Nanobody changes against a HicB family antitoxin

The target is a type II toxin-antitoxin system HicB family antitoxin, possibly one domain of it, and the binder is a nanobody (VHH). Residues are numbered sequentially along each chain as shown.

Target sequence: MKKIAVLIERDSDGNLVASTPELPGCYTQAKTMDELIVRMEEAIKLYLETVDEEFKKNLHKNFVGIQFLEVPMG

Starting binder, the first template: QVQLVESGGGLVQAGGSLRLSCAASERISDFAAMGWFRQAPGKEREFVAAINTRDGRTDYADSVKGRFTISRDNNKNTISLQMNSLKPEDTAVYYCAASYHYLDRLRGFVVSHWGQGTQVTVSS

Co-folded model of the target and the binder:
């Protein structure tokens, strides 16, 4: 069991949109967080069925994390 | 309760044109992708065209590139398929499709909802 970081944003129509840096071109959307998580798990599974074992072994090797910084906002 | 309703099919002579439309019961932006598939008698349903609802990028099957154009109209909540230079080989039932996923690696994406289909017949 490995963890994959998922980025979540809200679009202008109110949809929650999930993506991940480690799987370029893989995203899904939903109206609620509960739906979004279920759909994103499905999307990740489907994406990973298209990649080879070398790709899967190298997951997490280049992704380090997300850091929030406090910055002055003019 | 998502409904996709196709229209615009019919009989046309080879070399002719048709425009298909698909009306969605939800906003097009509620899906990550929409597109068109087709199924000829005795064949499997095959990918025709798709549009990414967020950035408008399009993808086409090689057999229709340069002849077919997918587009969307957010105000009418529809997608369309302009089919030019039609050939008898384009004869099929055309299905509108929508997906909550966008997966670059999967042409034709995993379909969340299908329409009922509209017949296109191209006579020689």
């Amino acid at each position: 069991m490995k963890k994959i970081a998922v980025l979540i944003e809200r679009d202008s129509d109110g949809n929650l949109v999930a993506s991940t840096p480690e799987l370029p071109g893989c995203y899904t959307q939903a109206k609620t967080m509960d739906e979004l998580i279920v759909r994103m798990e499905e999307a990740i599974k489907l994406y990973l069925e298209t990649v080879d074992e070398e790709f899967k072994k190298n997951l997490h090797k280049n992704f380090v994390g997300i850091q929030f910084l406090e910055v002055p906002m003019g | 309760q998502v409904q996709l309703v196709e229209s615009g099919g019919g009989l046309v002579q080879a070399g002719g044109s048709l425009r298909l439309s698909c009306a969605a019961s939800e906003r097009i932006s509620d899906f990550a992708a929409m597109g068109w598939f087709r199924q000829a008698p005795g064949k499997e349903r095959e990918f025709v065209a798709a549009i990414n609802t967020r950035d408008g990028r399009t993808d086409y099957a090689d057999s229709v590139k340069g002849r077919f154009t997918i587009s969307r109209d957010n105000n009418k909540n529809t997608i369309s398929l302009q089919m030019n230079s039609l050939k008898p080989e384009d004869t099929a039932v055309y299905y509108c499709a929508a997906s909550y996923h966008y997966l670059d690696r999967l042409r034709g994406f995993v379909v969340s909802h299908w329409g009922q289909g509209t017949q296109v017949t191209v006579s020689s």

The structures and effects described here were all computed from predicted models of the complex and judged at the binding interface; nothing was measured.

Step 1 made two changes, A32S in CDR1 and Y100S in CDR3. Predicted affinity fell sharply, and the template stayed as it was. In the template, the binder's Ala32 sat against Tyr27 and Gln29 on a target strand. Tyr100 lay against the target's Arg39 on a helix, while its backbone hydrogen-bonded to Thr28 and Gln29. The changed binder was not placed reliably, so its contacts cannot be read. Serine has no aromatic ring to cover Arg39, which may have contributed.

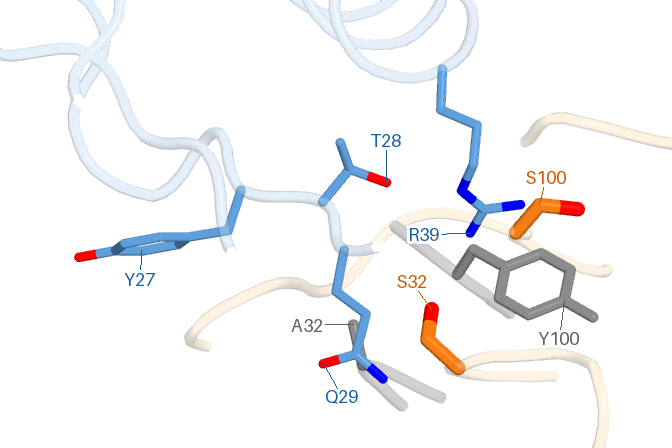
Close-up of Y100S and A32S, with the old side chains in gray, the new ones in orange and the target's Tyr27, Thr28, Gln29 and Arg39 in blue. In every panel, a dashed line is a polar contact in that particular model; the text goes by what most predictions agree on, which may be fewer bonds.

Step 2 paired R27I with A32L, both in CDR1. The predicted effect was strongly negative, so neither change was kept. The binder's Arg27 had formed a salt bridge and a hydrogen bond with the target's Asp13, though it also sat near the like-charged Lys31. Isoleucine cannot pair with an acid, a likely cost. Leucine is also bulkier than the alanine that had rested on Tyr27 and Gln29. With no dependable placement, the two effects cannot be separated.

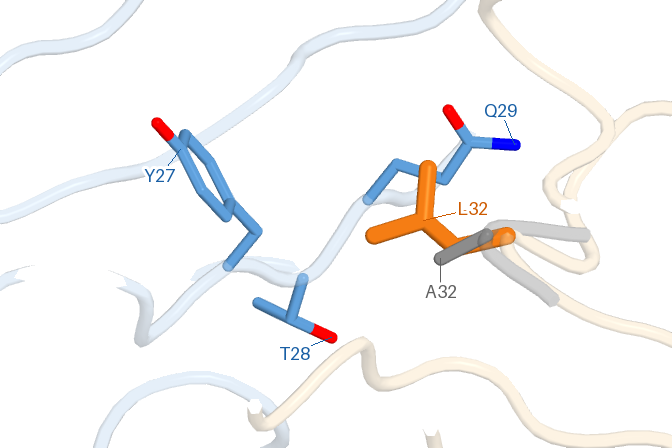
Close-up of A32L beside the target's Tyr27, Thr28 and Gln29.

Step 3 combined Y100N and R105T in CDR3. Together they were expected to reduce affinity greatly, and the template was retained. The binder's Arg105 had lain along Tyr47, Thr50 and Val51 near the end of a target helix, with hydrogen bonds to Thr50. Threonine is shorter and uncharged, and asparagine lacks the ring that Tyr100 had set against Arg39. Either loss could matter, but the model gave no trustworthy pose to show which did.

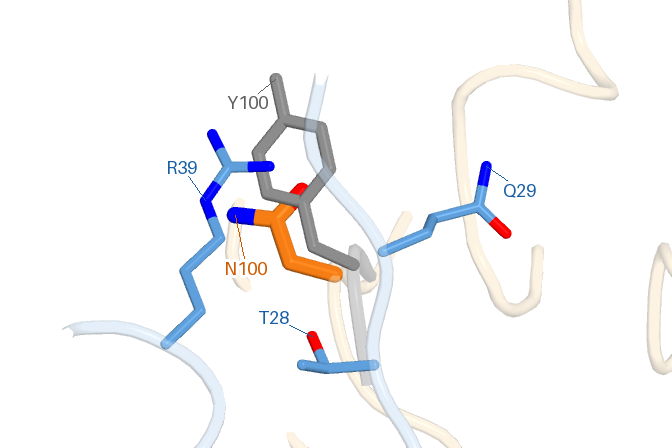
Close-up of Y100N with the target's Thr28, Gln29 and Arg39.

Step 4 tried F31Y in CDR1 with L106V in CDR3. Predicted affinity was essentially unchanged, and the pair was not carried forward. The binder's residue 31 only grazed the target's Gln29, before and after. Leu106 had rested on Thr50, and the shorter valine scarcely reached it. The small difference suggests that this contact at the edge contributed little.

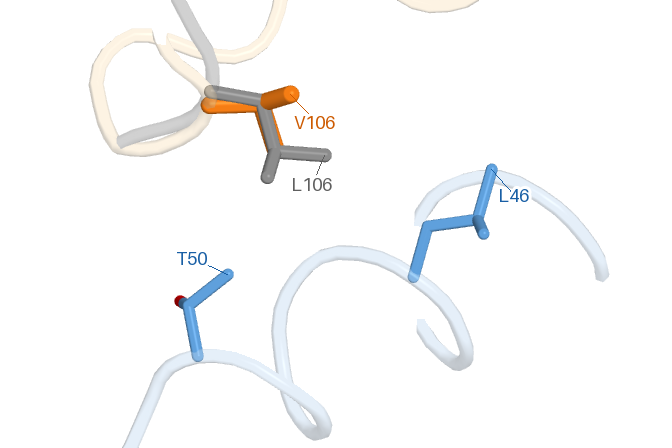
Close-up of L106V near the target's Leu46 and Thr50.

Step 5 was a single change, R54S in CDR2. Predicted affinity fell, and Arg54 stayed in the template. This binder arginine had made salt bridges with the target's Glu9 and Asp11 and had covered Val17 and Tyr27. Serine held no lasting contact there, although the backbone of the binder's Phe31 gained a hydrogen bond to Gln29. Losing a positive charge opposite two acids probably explains the drop.

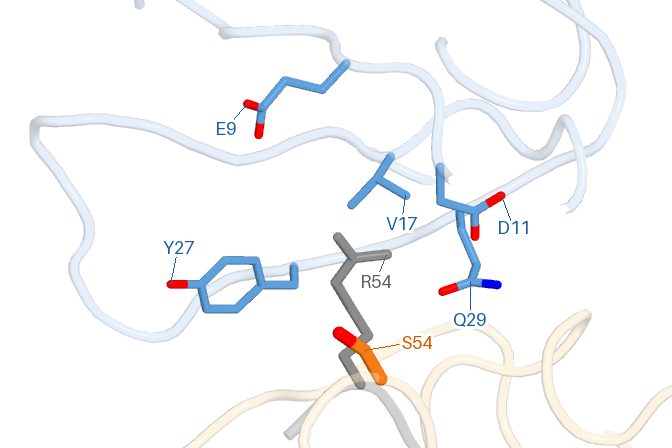
Close-up of R54S with the target's Glu9, Asp11, Val17, Tyr27 and Gln29.

Step 6 joined R54D in CDR2 to H101R in CDR3. The predicted effect was severely negative, and the template did not change. The binder's His101 had hydrogen-bonded to the target's Thr28 and Glu42 while resting on Thr28, Arg39, Glu42 and Ala43. The new pose was unreliable, but the charges offer a plausible reason: Asp54 would face Glu9 and Asp11, and Arg101 would sit close to Arg39. Which change did more harm is unknown.

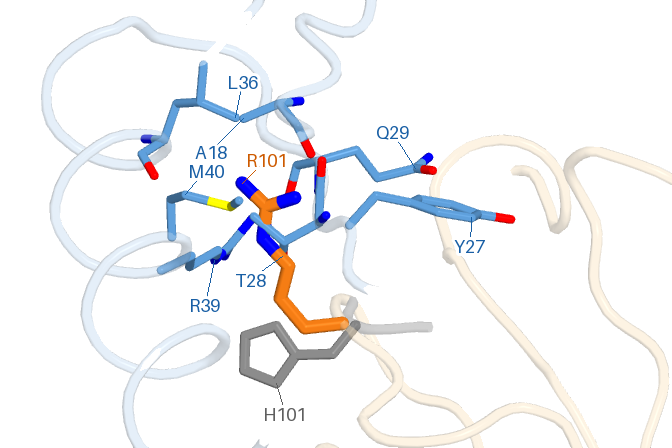
H101R laid onto the earlier design's pose, with the target's Ala18, Tyr27, Thr28, Gln29, Leu36, Arg39 and Met40.

Step 7 changed one CDR3 residue, L103I. Predicted affinity rose, and Ile103 entered the template. The binder's Leu103 had packed against the target's Cys26, Ala43 and Leu46. Isoleucine kept Ala43 and Leu46, and exchanged Cys26 for Tyr47. Both side chains are apolar and similar in size, so the gain may come from a better fit against this largely greasy helix face.

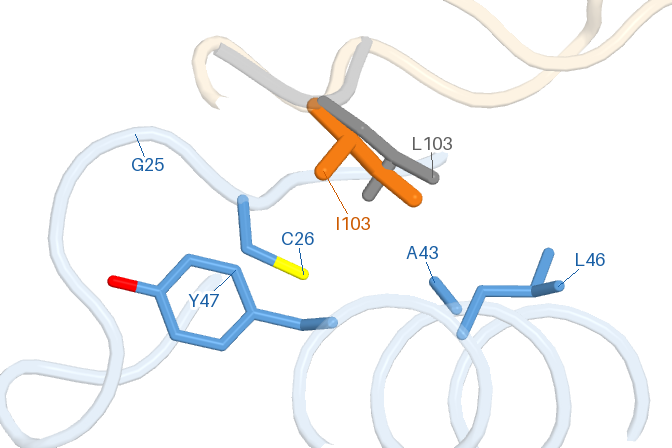
Close-up of L103I with the target's Gly25, Cys26, Ala43, Leu46 and Tyr47.

Step 8 was V110N, near the end of CDR3. It was expected to reduce affinity, and Val110 remained. Both the old valine and the new asparagine leaned on the target's Leu46, and the binder's Asp30 even gained a hydrogen bond to Asn15. A polar side chain is a poorer partner for leucine, which may account for the fall.

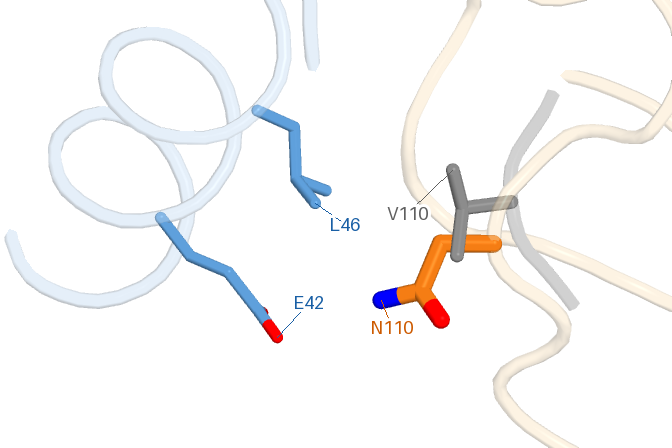
Close-up of V110N with the target's Glu42 and Leu46.

Step 9 tested H101Y and Y102Q, neighbors in CDR3. Predicted affinity dropped steeply, and both original residues stayed. Tyr101 still covered the target's Thr28, Arg39, Glu42 and Ala43, but the hydrogen bonds His101 had made to Thr28 and Glu42 were gone. Gln102 kept both the backbone pairing and the packing on Tyr27. The lost polar contacts may have hurt, though they seem a thin explanation for so large a drop.

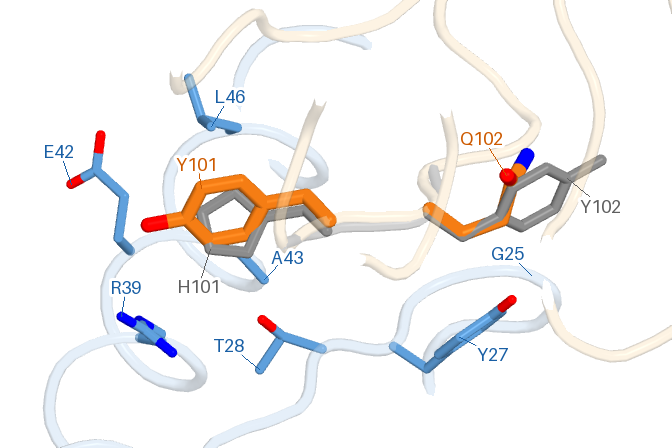
Close-up of H101Y and Y102Q with the target's Gly25, Tyr27, Thr28, Arg39, Glu42, Ala43 and Leu46.

Step 10 placed S29N in CDR1. The predicted effect was close to neutral, and the template kept Ser29. Asparagine preserved the hydrogen bond to the target's Asp13 and the backbone bonds to Asn15 and Gln29, and it also packed on Asp13. The binder's Asp30 and Arg54 picked up extra contacts, yet these brought no clear predicted benefit. Both side chains are polar, which fits the similar result.

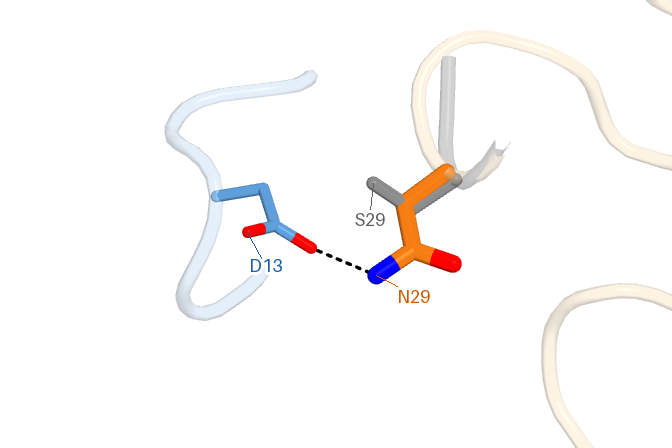
Close-up of S29N beside the target's Asp13.

Step 11 examined A32L alone, now beside Ile103. Predicted affinity fell heavily, and alanine was kept. Leu32 touched more of the target than Ala32 had, reaching Tyr27, Thr28 and Gln29. Meanwhile the binder's Asn52 lost its hydrogen bond to Tyr27, and Arg54 no longer packed on that residue. The extra bulk probably disturbed these neighbors around Tyr27.

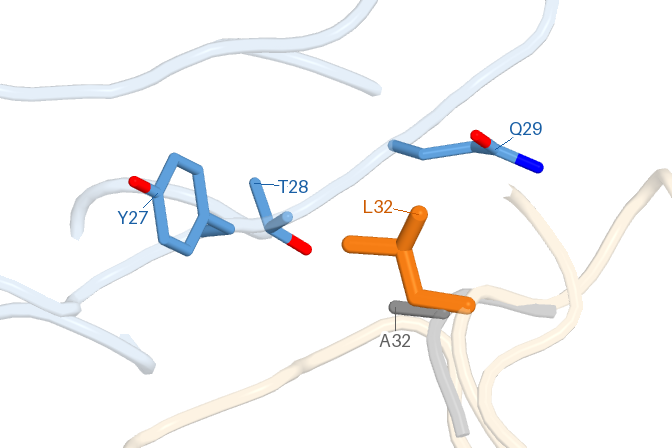
Close-up of A32L in the later template, with the target's Tyr27, Thr28 and Gln29.

Step 12 brought in A33E in CDR1 and F109P in CDR3. Predicted affinity rose, and both changes joined the template. Neither position held a lasting contact with the target, before or after, so the contacts do not explain the gain. Proline does restrict a backbone, and a steadier loop is one possibility, but the pair was not tested apart.

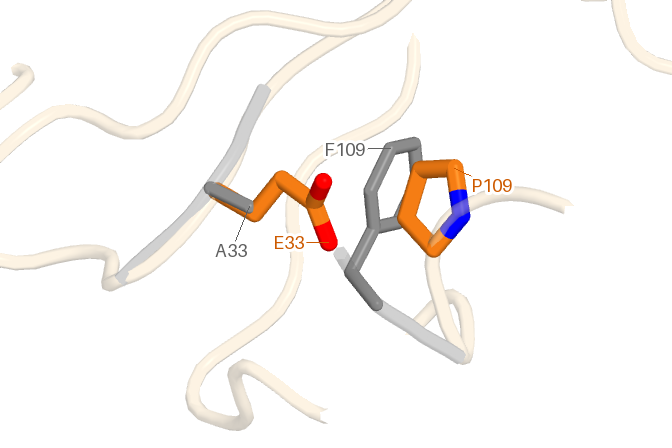
Close-up of A33E and F109P, where no target residue is close enough to be drawn.

Step 13 made the changes R54D in CDR2 and I103Q in CDR3. Together they were expected to reduce affinity severely, and neither was adopted. Asp54 hydrogen-bonded to the target's Tyr27 but sat near the like-charged Asp11, where Arg54 had formed a salt bridge. Gln103 bonded to the backbone of Ala43 and touched Cys26 and Tyr47, but lost the packing on Leu46. Repulsion between the acids is a likely part of the cost; the share due to glutamine is unclear.

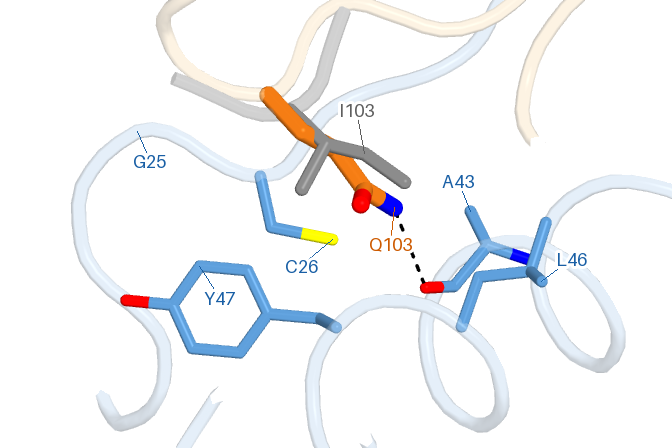
Close-up of I103Q with the target's Gly25, Cys26, Ala43, Leu46 and Tyr47.

Step 14 put I103F beside D104R in CDR3. The predicted effect was strongly negative, and the template was left alone. Phe103 covered the target's Cys26 as well as Ala43, Leu46 and Tyr47. At the next position, however, the backbone pairing with Gly25 disappeared, and Arg104 only skimmed Pro24 and Gly25. The binder's His101 and Arg105 also lost contacts. The larger side chains may have shifted the loop, but the blame cannot be divided.

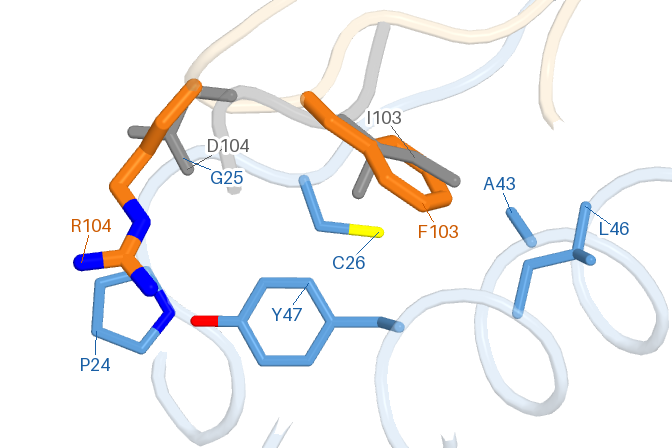
Close-up of I103F and D104R with the target's Pro24, Gly25, Cys26, Ala43, Leu46 and Tyr47.

Step 15 coupled Y100L with R105M, both in CDR3. Predicted affinity collapsed, and both original residues stayed. Leucine is apolar but not aromatic, so it cannot replace the ring against the target's Arg39. Methionine cannot supply the hydrogen bonds that Arg105 had made to Thr50. These are plausible causes only, since the binder had no well-defined position.

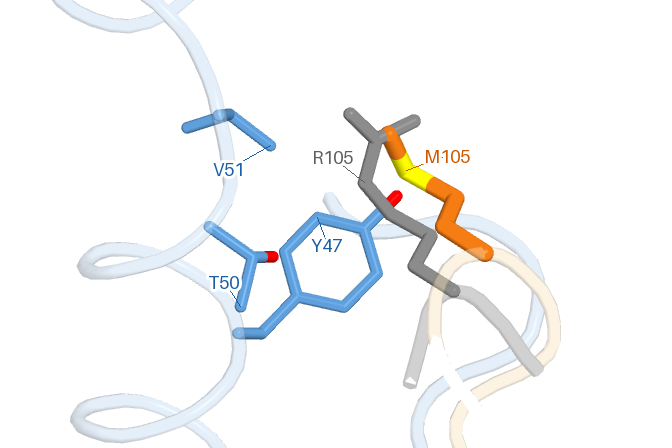
Close-up of R105M with the target's Tyr47, Thr50 and Val51.

Step 16 introduced S29T and A32D in CDR1. The pair was expected to reduce affinity greatly, and the template was unchanged. Thr29 held its hydrogen bond to the target's Asp13 but lost the backbone bond to Asn15. Asp32 met Thr28 and Gln29 and gave up Tyr27. A charged side chain is a poor substitute for a small apolar one against a tyrosine ring, which may be the larger problem.

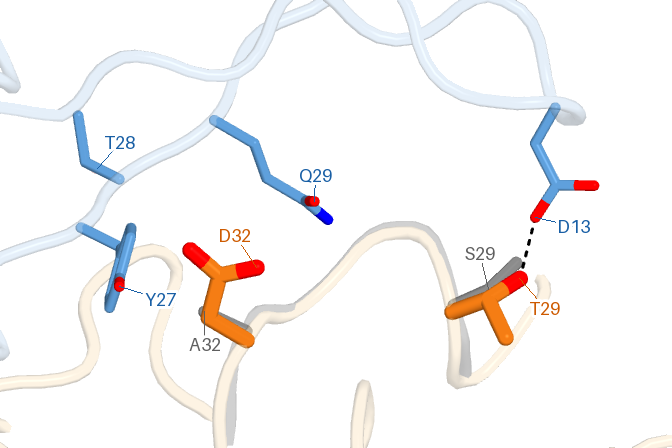
Close-up of S29T and A32D with the target's Asp13, Tyr27, Thr28 and Gln29.

Step 17 set G108L alongside V110N in CDR3. Predicted affinity rose, and both changes entered the template. Leu108, like the glycine before it, made no lasting contact. Asn110 now hydrogen-bonded to the target's Glu42 instead of packing on Leu46, a reasonable match between polar groups. The binder's Arg105 gained a hydrogen bond to Tyr47 while losing those to Thr50. Because V110N alone had done poorly in an earlier template, its benefit seems to depend on its surroundings.

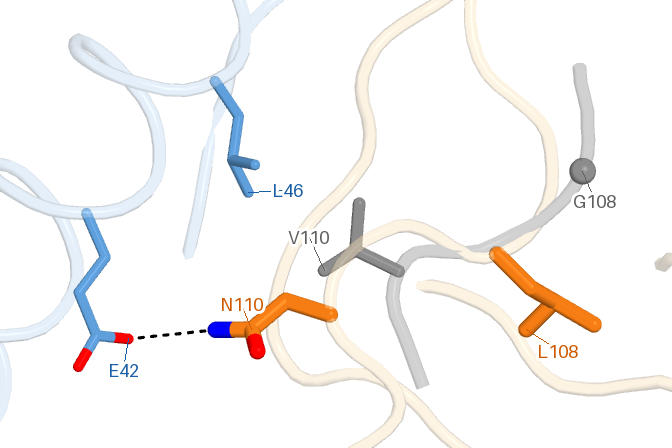
Close-up of V110N and G108L with the target's Glu42 and Leu46.

Step 18 tried D30E in CDR1 with Y100L in CDR3. Predicted affinity fell sharply, and the template stood. The binder's Asp30 had paired with the target's Lys31, a role glutamate's charge could in principle fill, but glutamate is longer. Leu100 again lacked the aromatic ring. No dependable pose emerged, so the two contributions remain tangled.

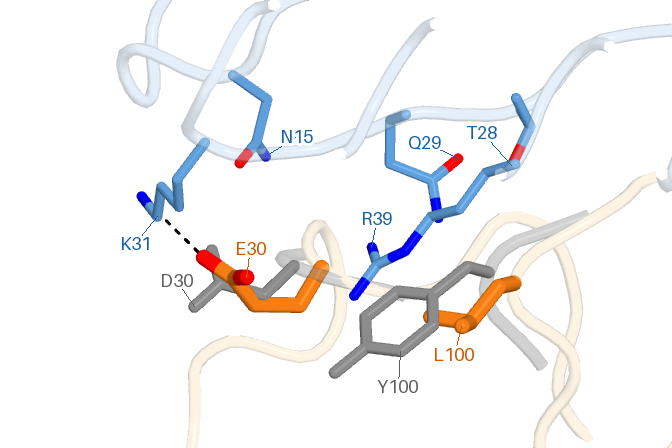
Close-up of Y100L and D30E with the target's Asn15, Thr28, Gln29, Lys31 and Arg39.

The best design overall is the template from step 17, carrying A33E, L103I, G108L, F109P and V110N. Its predicted affinity is far above that of the starting binder.

Final binder: QVQLVESGGGLVQAGGSLRLSCAASERISDFAEMGWFRQAPGKEREFVAAINTRDGRTDYADSVKGRFTISRDNNKNTISLQMNSLKPEDTAVYYCAASYHYIDRLRLPNVSHWGQGTQVTVSS

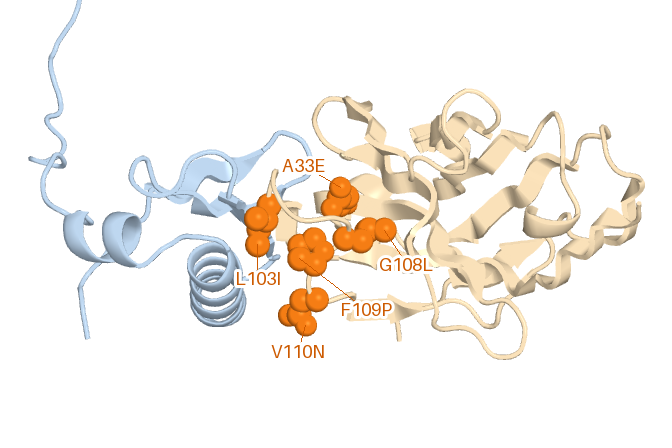
The whole final complex, with the target pale blue, the binder pale orange and the side chains that differ from the start shown as orange spheres.

For this target, the predictions favor a binder that meets the strand around Tyr27 to Gln29 and the helix from Arg39 to Thr50. Position 54 wants a positive charge facing Asp11: serine did worse alone, and aspartate appeared only in pairs that failed. Position 32 wants a small, apolar side chain; leucine failed even alone. At 103, isoleucine was the best apolar choice tried, while glutamine and phenylalanine were tested only alongside other changes.

Tyrosine at 100, histidine at 101 and arginine at 105 are best kept, although every replacement there came with a second change. Position 29 accepts serine or asparagine about equally, and 31 and 106 tolerated small changes made together. Asparagine at 110 is favored only in its later setting, with Leu108 beside it. The main things to avoid are acids near Asp11, bulk or charge against Tyr27, and the assumption that more contact means stronger predicted binding.